The target was a general stress protein 17M-like domain-containing protein from Paenibacillus, possibly a single domain of it, with the sequence: MAQLLVAIFKTRQDTALAIQDLEEAGYHKKDISLLGKNKLDLVMICHDAGLKEPKAGVGNTGVFGEVKNIISSLEIGSQITWAVGPAVPKLAGATIGTDADELVVGLIGLGIPQKDAEQYEDHLIKERIILMMESTLEQSKELLEILESHDCIGLNET

The starting binder was a nanobody of 124 residues: QVQLQESGGGLVQAGGSLRLSCATSTHLDDNYVMAWFRQAPGKEREFVAVLRLATDSTDYANSVKNRFTISRDNAKNTVYLQMNSLKPEDTAVYYCAAVRYKVYFTGYPEFDNWGQGTQVTVSS

Predicted structure:
């Protein structure tokens, strides 16, 4: 049965190095998902690691869609999730913060318990970068060791 | 490596209750995932319950949901399995397991630290 692995990184450099080591070990970059609140961090990681550019949604917006959103969020402080990879269909554009809890609901839908999903949201609010991969049971030990070697942080770490 | 020692097993009648304990040799930090597994004679070891210390989130095998509860007491360096409404099918050797990772798994990771086990026998 496939499992989802989730790692938290404080910096884009550590994230990019982890992705490079995953690729060197034979894991495909197309199977790696990233989440972040800061679009630029994800763009830089994607450039450094050869991933596709981050998205804030699967649908297209009109010519002024993003401009309207920018103006609105300056007044309210709304935050959204940027996503790369297989997570894009489920998580890109999900709101983060106290309002709709769209990110928390999306993470629960991936099999993450609510208490844990709320902690992941807190990490995104702190501009941490979340890396996610599906893993078989056979692959899990190797993947954990690779990710653990790159200064990832624990879920309850502040 | 942390050392794990199970206790509290024994013979109990169907419908009864039993609490297993897993004493740990050191304090467990928040990066630990603790679990109970069981193995009946001639069968594969199977998952029973998991506790993630970071958030105290838990999960259970379907066969034990609403009957078993995993918990901890940090002051005593002990993890518990409270087993209620016991059935003859619950007869097995119960093992405590531990692993320490900052990376998260849905479900549970492969555990690399195991106790010696404690026998639970449920008579009809």

Residues are numbered sequentially along each chain, not by an antibody scheme. All structures and outcomes here were computed rather than measured, so every statement about binding is a prediction.

The site on the target combined strand residues, including Q3 to A7, with two helical patches and adjoining loops. One patch held K115, D116 and Y120, next to loop residues G111 to P113. The other held S140, K141, L144, L147 and E148, followed by the loop from C152 to E157. The nanobody's CDR3 lay along the strand, with Y104 and T106 pairing their backbones with target V6 and L4. From CDR2, T55 and S57 hydrogen-bonded to target D116, while D30 in CDR1 reached target N156. Each round was built on the best design so far, the incumbent, and compared with it.

Round 1 combined D30→S in CDR1 with Y108→R in CDR3, and predicted affinity was essentially unchanged. The aspartate had hydrogen-bonded to target N156, whereas serine simply rested against it. The backbone of Y108 had bonded to target Q3, which the arginine only grazed. Both bonds were lost at no evident cost, suggesting that neither was essential. The starting design remained the incumbent.

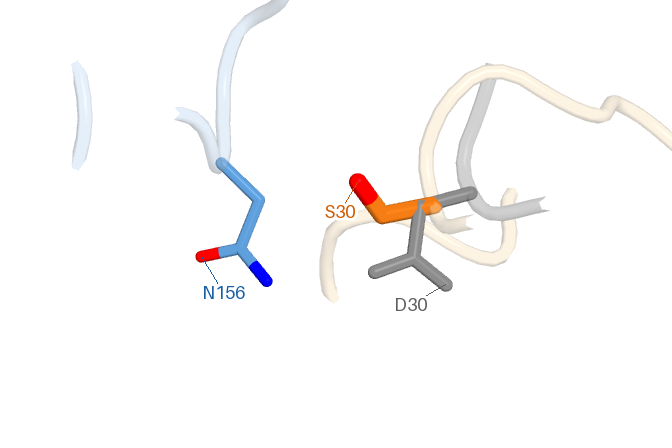
D30→S beside target N156, with the old side chain in gray, the new one in orange and the target's residues in blue. The close-ups each come from a single predicted structure, whose polar contacts are dashed; a bond that most other predictions lack is treated as absent in the text.

In round 2, T106→P in CDR3 was predicted to diminish binding. Threonine had paired its backbone with target L4, added a side-chain hydrogen bond to the L4 backbone, and lain against L4 and G111. Proline touched L4 and I112 but made neither bond. It has no backbone NH and no hydroxyl, which probably made it a poor partner for the edge of a strand. The mutation was dropped.

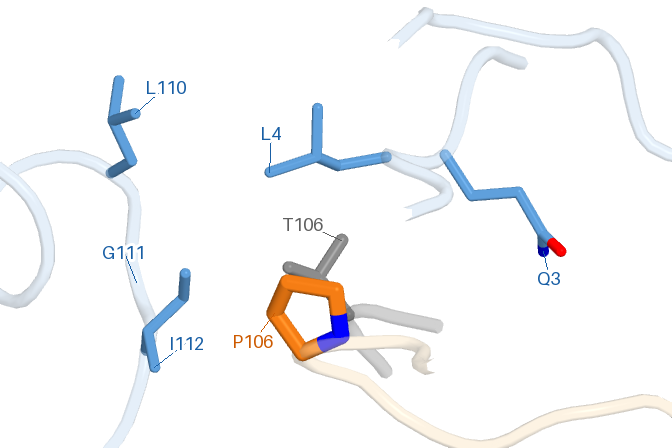
T106→P with target Q3, L4, L110, G111 and I112.

Round 3 introduced V103→Y in CDR3, and the design ranked far lower. Valine had nestled among target L5, L144, L147 and E148, with its backbone hydrogen-bonded to E148. The variant could not be placed on the target with confidence, so its contacts could not be read. A plausible inference was that this largely nonpolar recess had too little room for a phenol ring. Valine stayed.

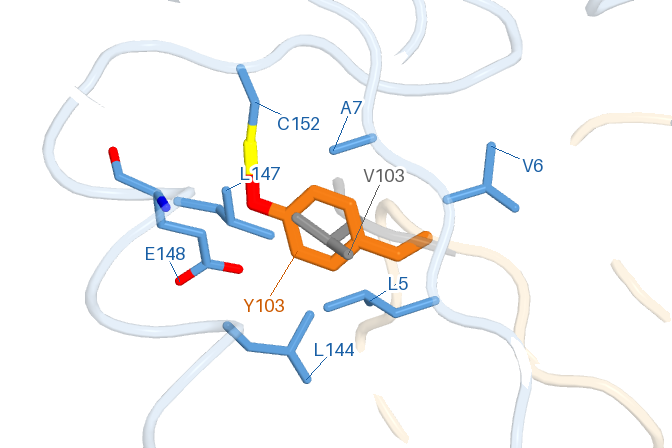
V103→Y with target L5, A7, L144, L147, E148 and C152.

Round 4 paired N31→D in CDR1 with V103→A, leaving predicted binding about level. Position 31 only brushed target G154, before and after. Alanine gave up the valine's contacts and touched target A7 instead. Elsewhere, binder K102 gained contact with target E148 and a salt bridge to E157, while binder Y104 lost touch with target I112 and Y120. Gains may have offset losses, and the recess seemed to accept a smaller residue more readily than a larger one. Neither mutation was kept.

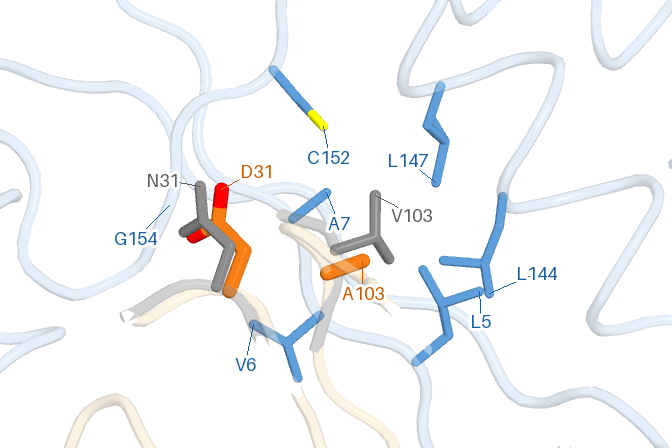
V103→A and N31→D, with target residues including L5, A7, L144, L147 and G154.

In round 5, F105→W and Y108→W, both in CDR3, gave a design that ranked alongside the incumbent. F105 had lain against target L5 and L144; tryptophan kept L144 and met Q3 and S140 in place of L5. At 108, the backbone bond to target Q3 faded to a glancing contact. Binder V103 also gained target A7, and binder T106 lost G111. The surface under position 105 apparently had room for a larger ring, but the pair offered no advantage and was set aside.

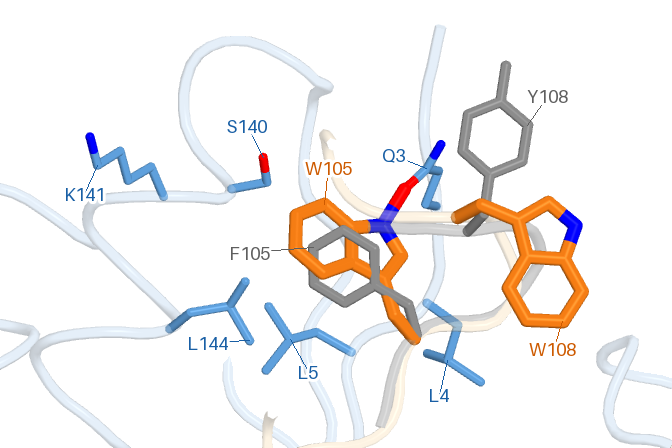
F105→W and Y108→W, with target Q3, L4, L5, S140, K141 and L144.

Round 6 tested S57→F in CDR2, with no appreciable change in predicted affinity. Serine had touched target P113 and hydrogen-bonded to D116, while phenylalanine retained only P113. In CDR3, Y104 and T106 lost their contacts with target I112 and G111, respectively. Aromatic rings sit well against proline, which may have compensated for the missing bond. The incumbent stood.

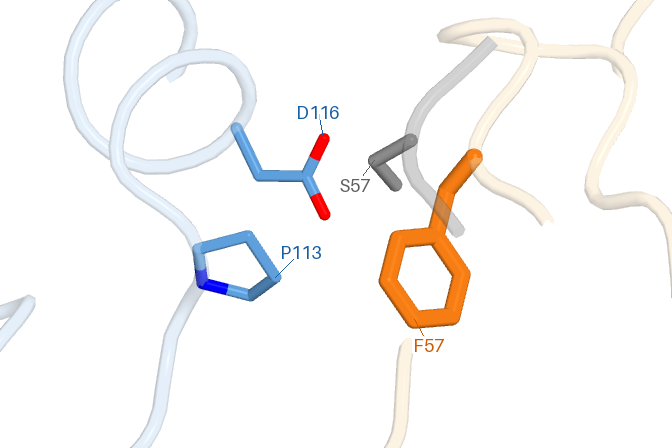
S57→F beside target P113 and D116.

With T55→D in CDR2, round 7 produced a much poorer predicted binder. Threonine had rested against target K115 and D116 and hydrogen-bonded to the latter. Aspartate instead brought a negative charge up to the D116 carboxylate. The disturbance spread: binder Y104 lost its own bond to D116 and its contact with target I112, and binder D30 lost its bond to target N156. Repulsion was the likely cause, and the nearby K115 evidently did not make up for it. The mutation was rejected.

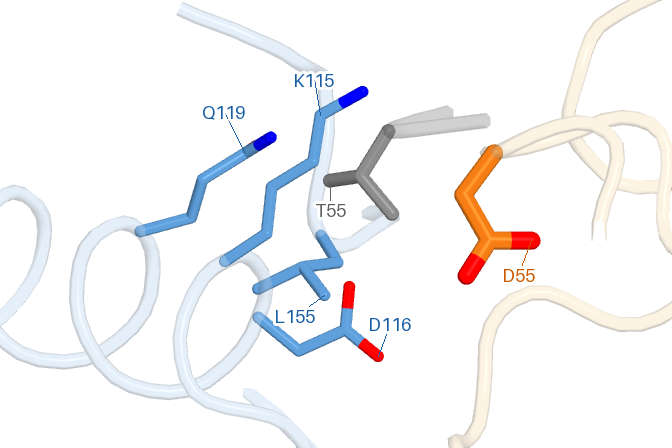
T55→D with target K115, D116, Q119 and L155.

Round 8 made Y104→N in CDR3, and the ranking hardly moved. Tyrosine had contacted target V6, I112, D116, Y120 and L155, with a hydrogen bond to D116. Asparagine lost that packing but kept the backbone pairing with V6 and hydrogen-bonded to both D116 and Y120. Binder V103 and T106 also picked up target A7 and I112, respectively. Polar bonds thus appeared able to stand in for the ring at this partly polar spot. Tyrosine was retained for the next round.

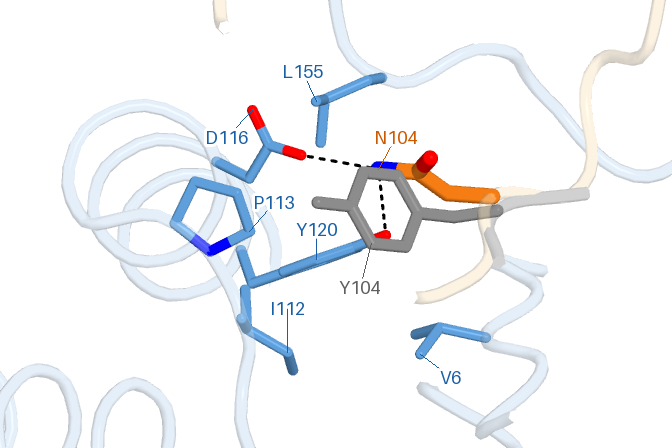
Y104→N with target V6, I112, P113, D116, Y120 and L155.

In round 9, R100→N and Y104→F were made together in CDR3, and predicted affinity increased. Position 100 had no persistent contact with the target as either residue. Phenylalanine preserved the backbone pairing with target V6 and, lacking the hydroxyl that had bonded to D116, settled against V6, I112 and P113. A purely nonpolar ring may have suited that cluster, but removing the arginine could also have altered the loop's shape or charge, so neither mutation could be credited alone. The double mutant became the incumbent.

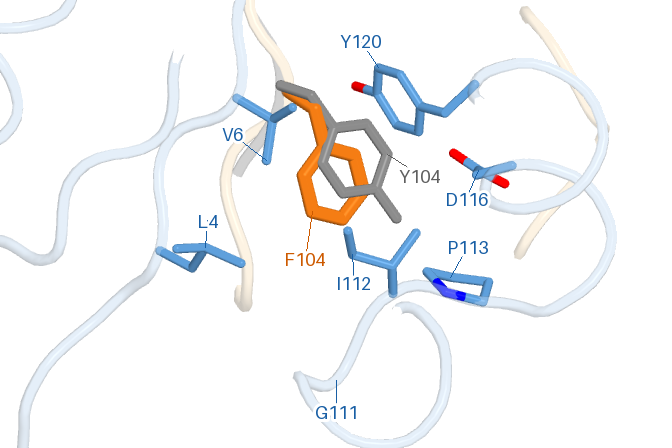
Y104→F with target residues including V6, I112, P113, D116 and Y120.

Round 10 added E110→P in CDR3, which was predicted to boost binding. Glutamate had made only faint contact with target K141, and proline made similarly faint contact with S140 and L144. These contacts did little to explain the gain. Proline restricts the backbone and might have steadied the loop, or an uncharged ring might have sat more comfortably near L144. The mutation joined N100 and F104 in the new incumbent.

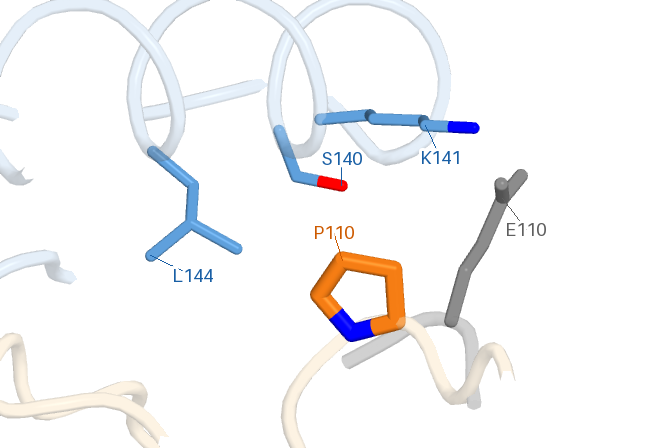
E110→P near target S140, K141 and L144.

Round 11 returned to D30→S, this time alone, and predicted binding held steady. As before, the hydrogen bond to target N156 gave way to simple contact. With no second mutation to confuse the comparison, this was better evidence that the bond contributed little. The incumbent kept D30.

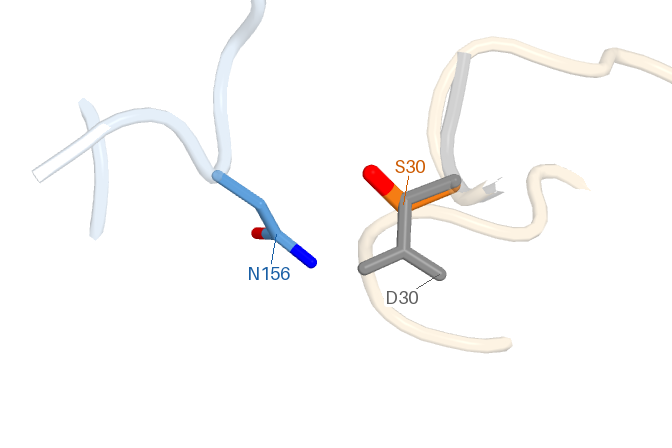
D30→S next to target N156.

In round 12, K102→R in CDR3 yielded neither a better nor a poorer predicted binder. Like lysine, arginine lay along target C152, I153 and G154 and bonded through its backbone to E148. It added a salt bridge to E148, and binder P110 came to rest on target S140. Salt bridges near a protein's surface compete with water and often bring little net gain, which may have been the case here. Lysine remained.

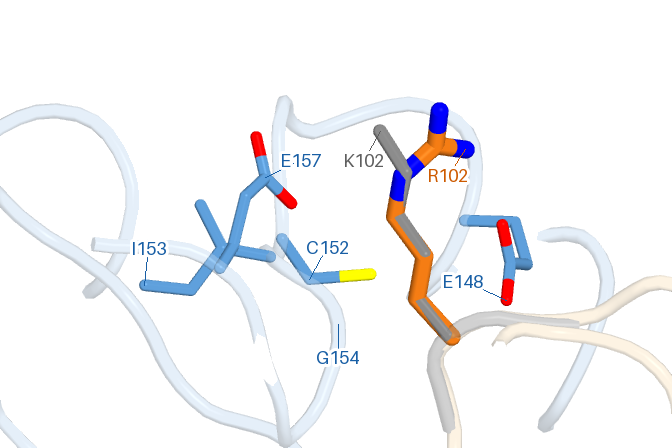
K102→R with target E148, C152, I153, G154 and E157.

Round 13 combined F104→G with G107→F in CDR3, and the variant ranked far below the incumbent. F104 had paired with target V6 and covered V6, I112 and P113, whereas G107 had made no lasting contact. No reliable binding arrangement emerged for the variant. Glycine at 104 removed the side chain and probably loosened the paired segment, while phenylalanine at 107 might have hindered a bend that needed glycine. Either could have been responsible, and both were discarded.

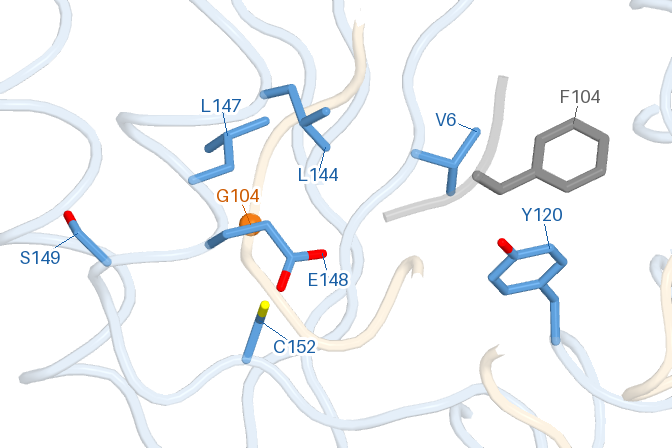
F104→G, with the variant laid onto the earlier design's pose, and target residues including V6, Y120, L144, L147 and E148.

Round 14 tried V103→Y on the current incumbent, and predicted affinity again fell sharply. This time the contacts could be read. Tyrosine lost the valine's contact with target L5, touched A7, L144, L147 and C152, and hydrogen-bonded to the backbones of L147 and E148. Its binder neighbors were disturbed: Y101 lost target E148, and K102 lost its backbone bond to E148 and its packing against C152. New contacts, from K102 to the C152 backbone and from binder P110 to target L137 and S140, did not rescue the design. The ring seemed to fit only by displacing the surrounding loop, so valine was kept.

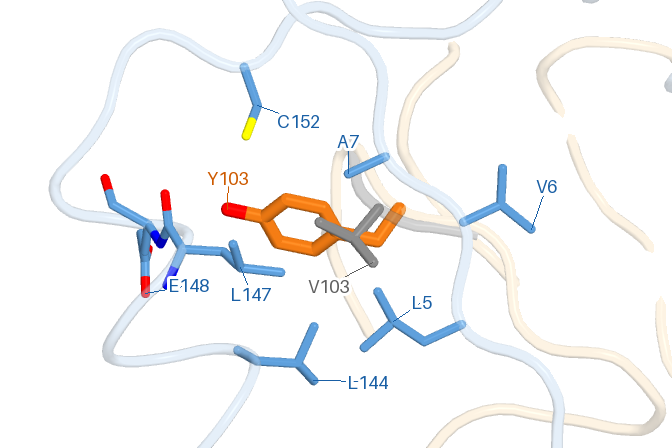
V103→Y among target L5, V6, A7, L144, L147, E148 and C152.

In round 15, K102→D with F105→Y in CDR3 was predicted to diminish binding greatly. Aspartate kept the lysine's backbone bond and loop contacts but placed a negative charge near target E148. Tyrosine met the same target residues as F105 had in this incumbent: Q3, L5, S140 and L144. Binder P110 gained target S140, while binder A54 lost L155. Charge repulsion was the more obvious suspect, although a cost from the added hydroxyl could not be excluded. Neither mutation was carried forward.

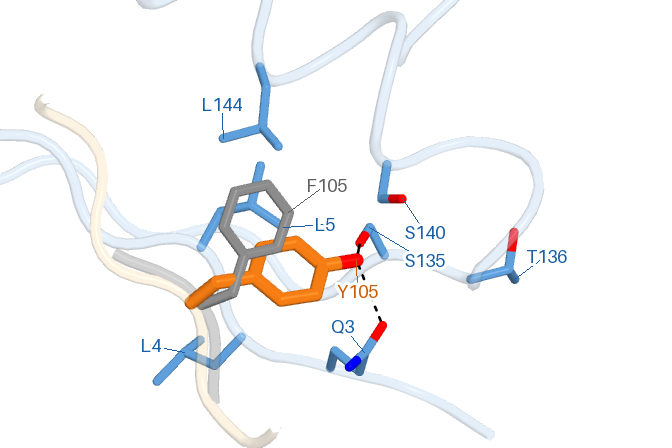
F105→Y with target residues including Q3, L5, S135, S140 and L144.

Round 16 paired R52→F in CDR2 with F104→V, and the result was a far poorer predicted binder. Arginine had skimmed target P113 and D116, while phenylalanine at 52 made no stable contact. Valine at 104 kept the backbone pairing with target V6 but lost the packing against V6, I112 and P113. Binder T106 also lost a backbone bond to target Q3, and binder P110 gained S140. Valine offered neither a ring's reach nor asparagine's polar bonds, though losing a positive charge near D116 may also have mattered. The incumbent was unchanged.

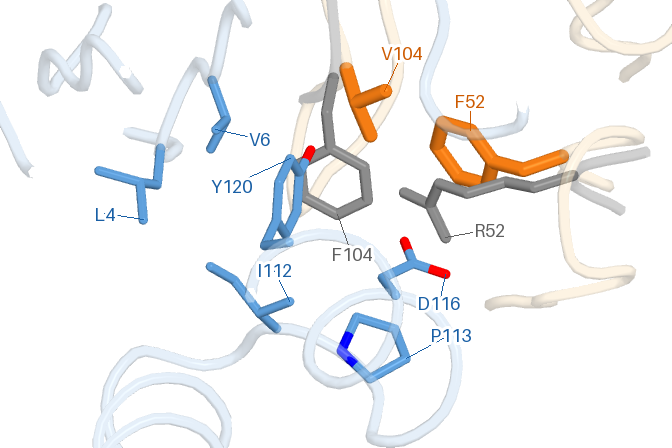
F104→V and R52→F, with target L4, V6, I112, P113, D116 and Y120.

Round 17 made F104→W alone, and predicted affinity decreased. Tryptophan retained all of the phenylalanine's interactions, extended to target Y120 and hydrogen-bonded to D116, while binder T106 lost contact with target G111. The richer set of contacts did not account for the decline. Perhaps the larger ring strained the fit of the neighboring CDR3 residues. Phenylalanine stayed.

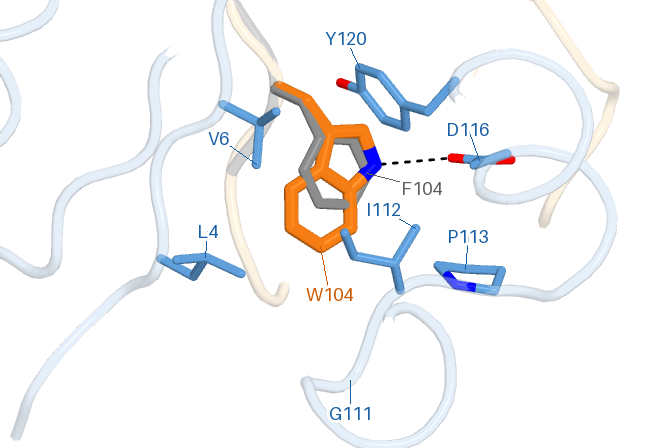
F104→W with target residues including V6, G111, I112, P113, D116 and Y120.

In round 18, Y101→A in CDR3 ranked higher. Tyrosine had leaned on target L144 and E148, and alanine touched only L144. Along the loop, binder V103 lost its packing against E148, the backbone bond to target Q3 passed from binder T106 to G107, and binder P110 settled against target S140. Removing the bulky ring may have let CDR3 seat more comfortably against the helix. This variant became the incumbent.

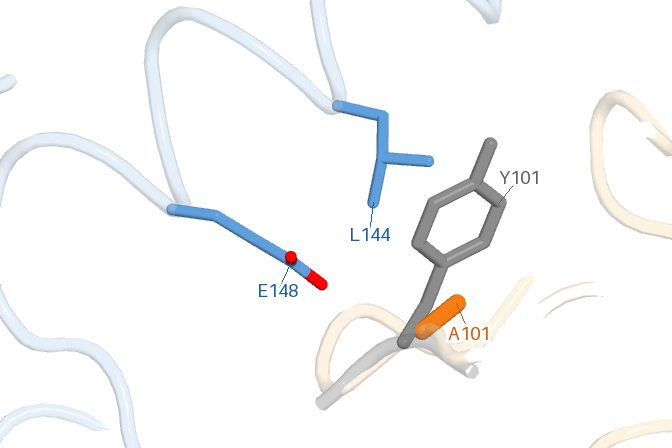
Y101→A beside target L144 and E148.

The best design overall therefore carried R100→N, Y101→A, Y104→F and E110→P, all in CDR3. It ranked far higher than the starting nanobody, and its interface was predicted with confidence. Its sequence was: QVQLQESGGGLVQAGGSLRLSCATSTHLDDNYVMAWFRQAPGKEREFVAVLRLATDSTDYANSVKNRFTISRDNAKNTVYLQMNSLKPEDTAVYYCAAVNAKVFFTGYPPFDNWGQGTQVTVSS

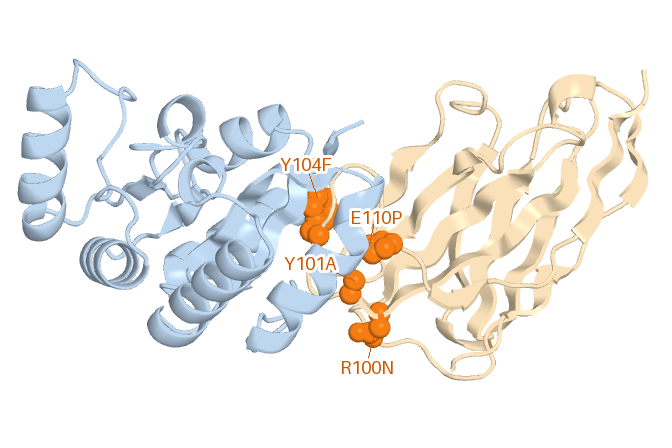
The whole final complex, with the target in pale blue, the binder in pale orange and the side chains that differ from the start as orange spheres.

For this target, the predictions favored a CDR3 that paired its backbone with target V6 and L4 through positions 104 and 106, with threonine rather than proline at 106. Binder position 103 called for a small nonpolar side chain, such as valine, among target L5, L144 and L147. At 104, the best design used phenylalanine against target V6, I112 and P113; tyrosine and asparagine were workable, tryptophan ranked lower, and glycine and valine appeared only in much poorer double mutants. An aromatic ring at 105 covered target L5 and L144, while alanine at 101 and proline at 110 were preferred beside the helix bearing L144.

Near the target's acidic residues, the predictions favored threonine at binder position 55, facing D116, and lysine or arginine at 102, facing E148. Binder positions 30, 57 and 108 were comparatively forgiving. The features to avoid were a bulky ring at 103, a break in the strand pairing, and a negative charge next to D116 or, less certainly, E148. Additional contacts alone were no guarantee of better predicted binding.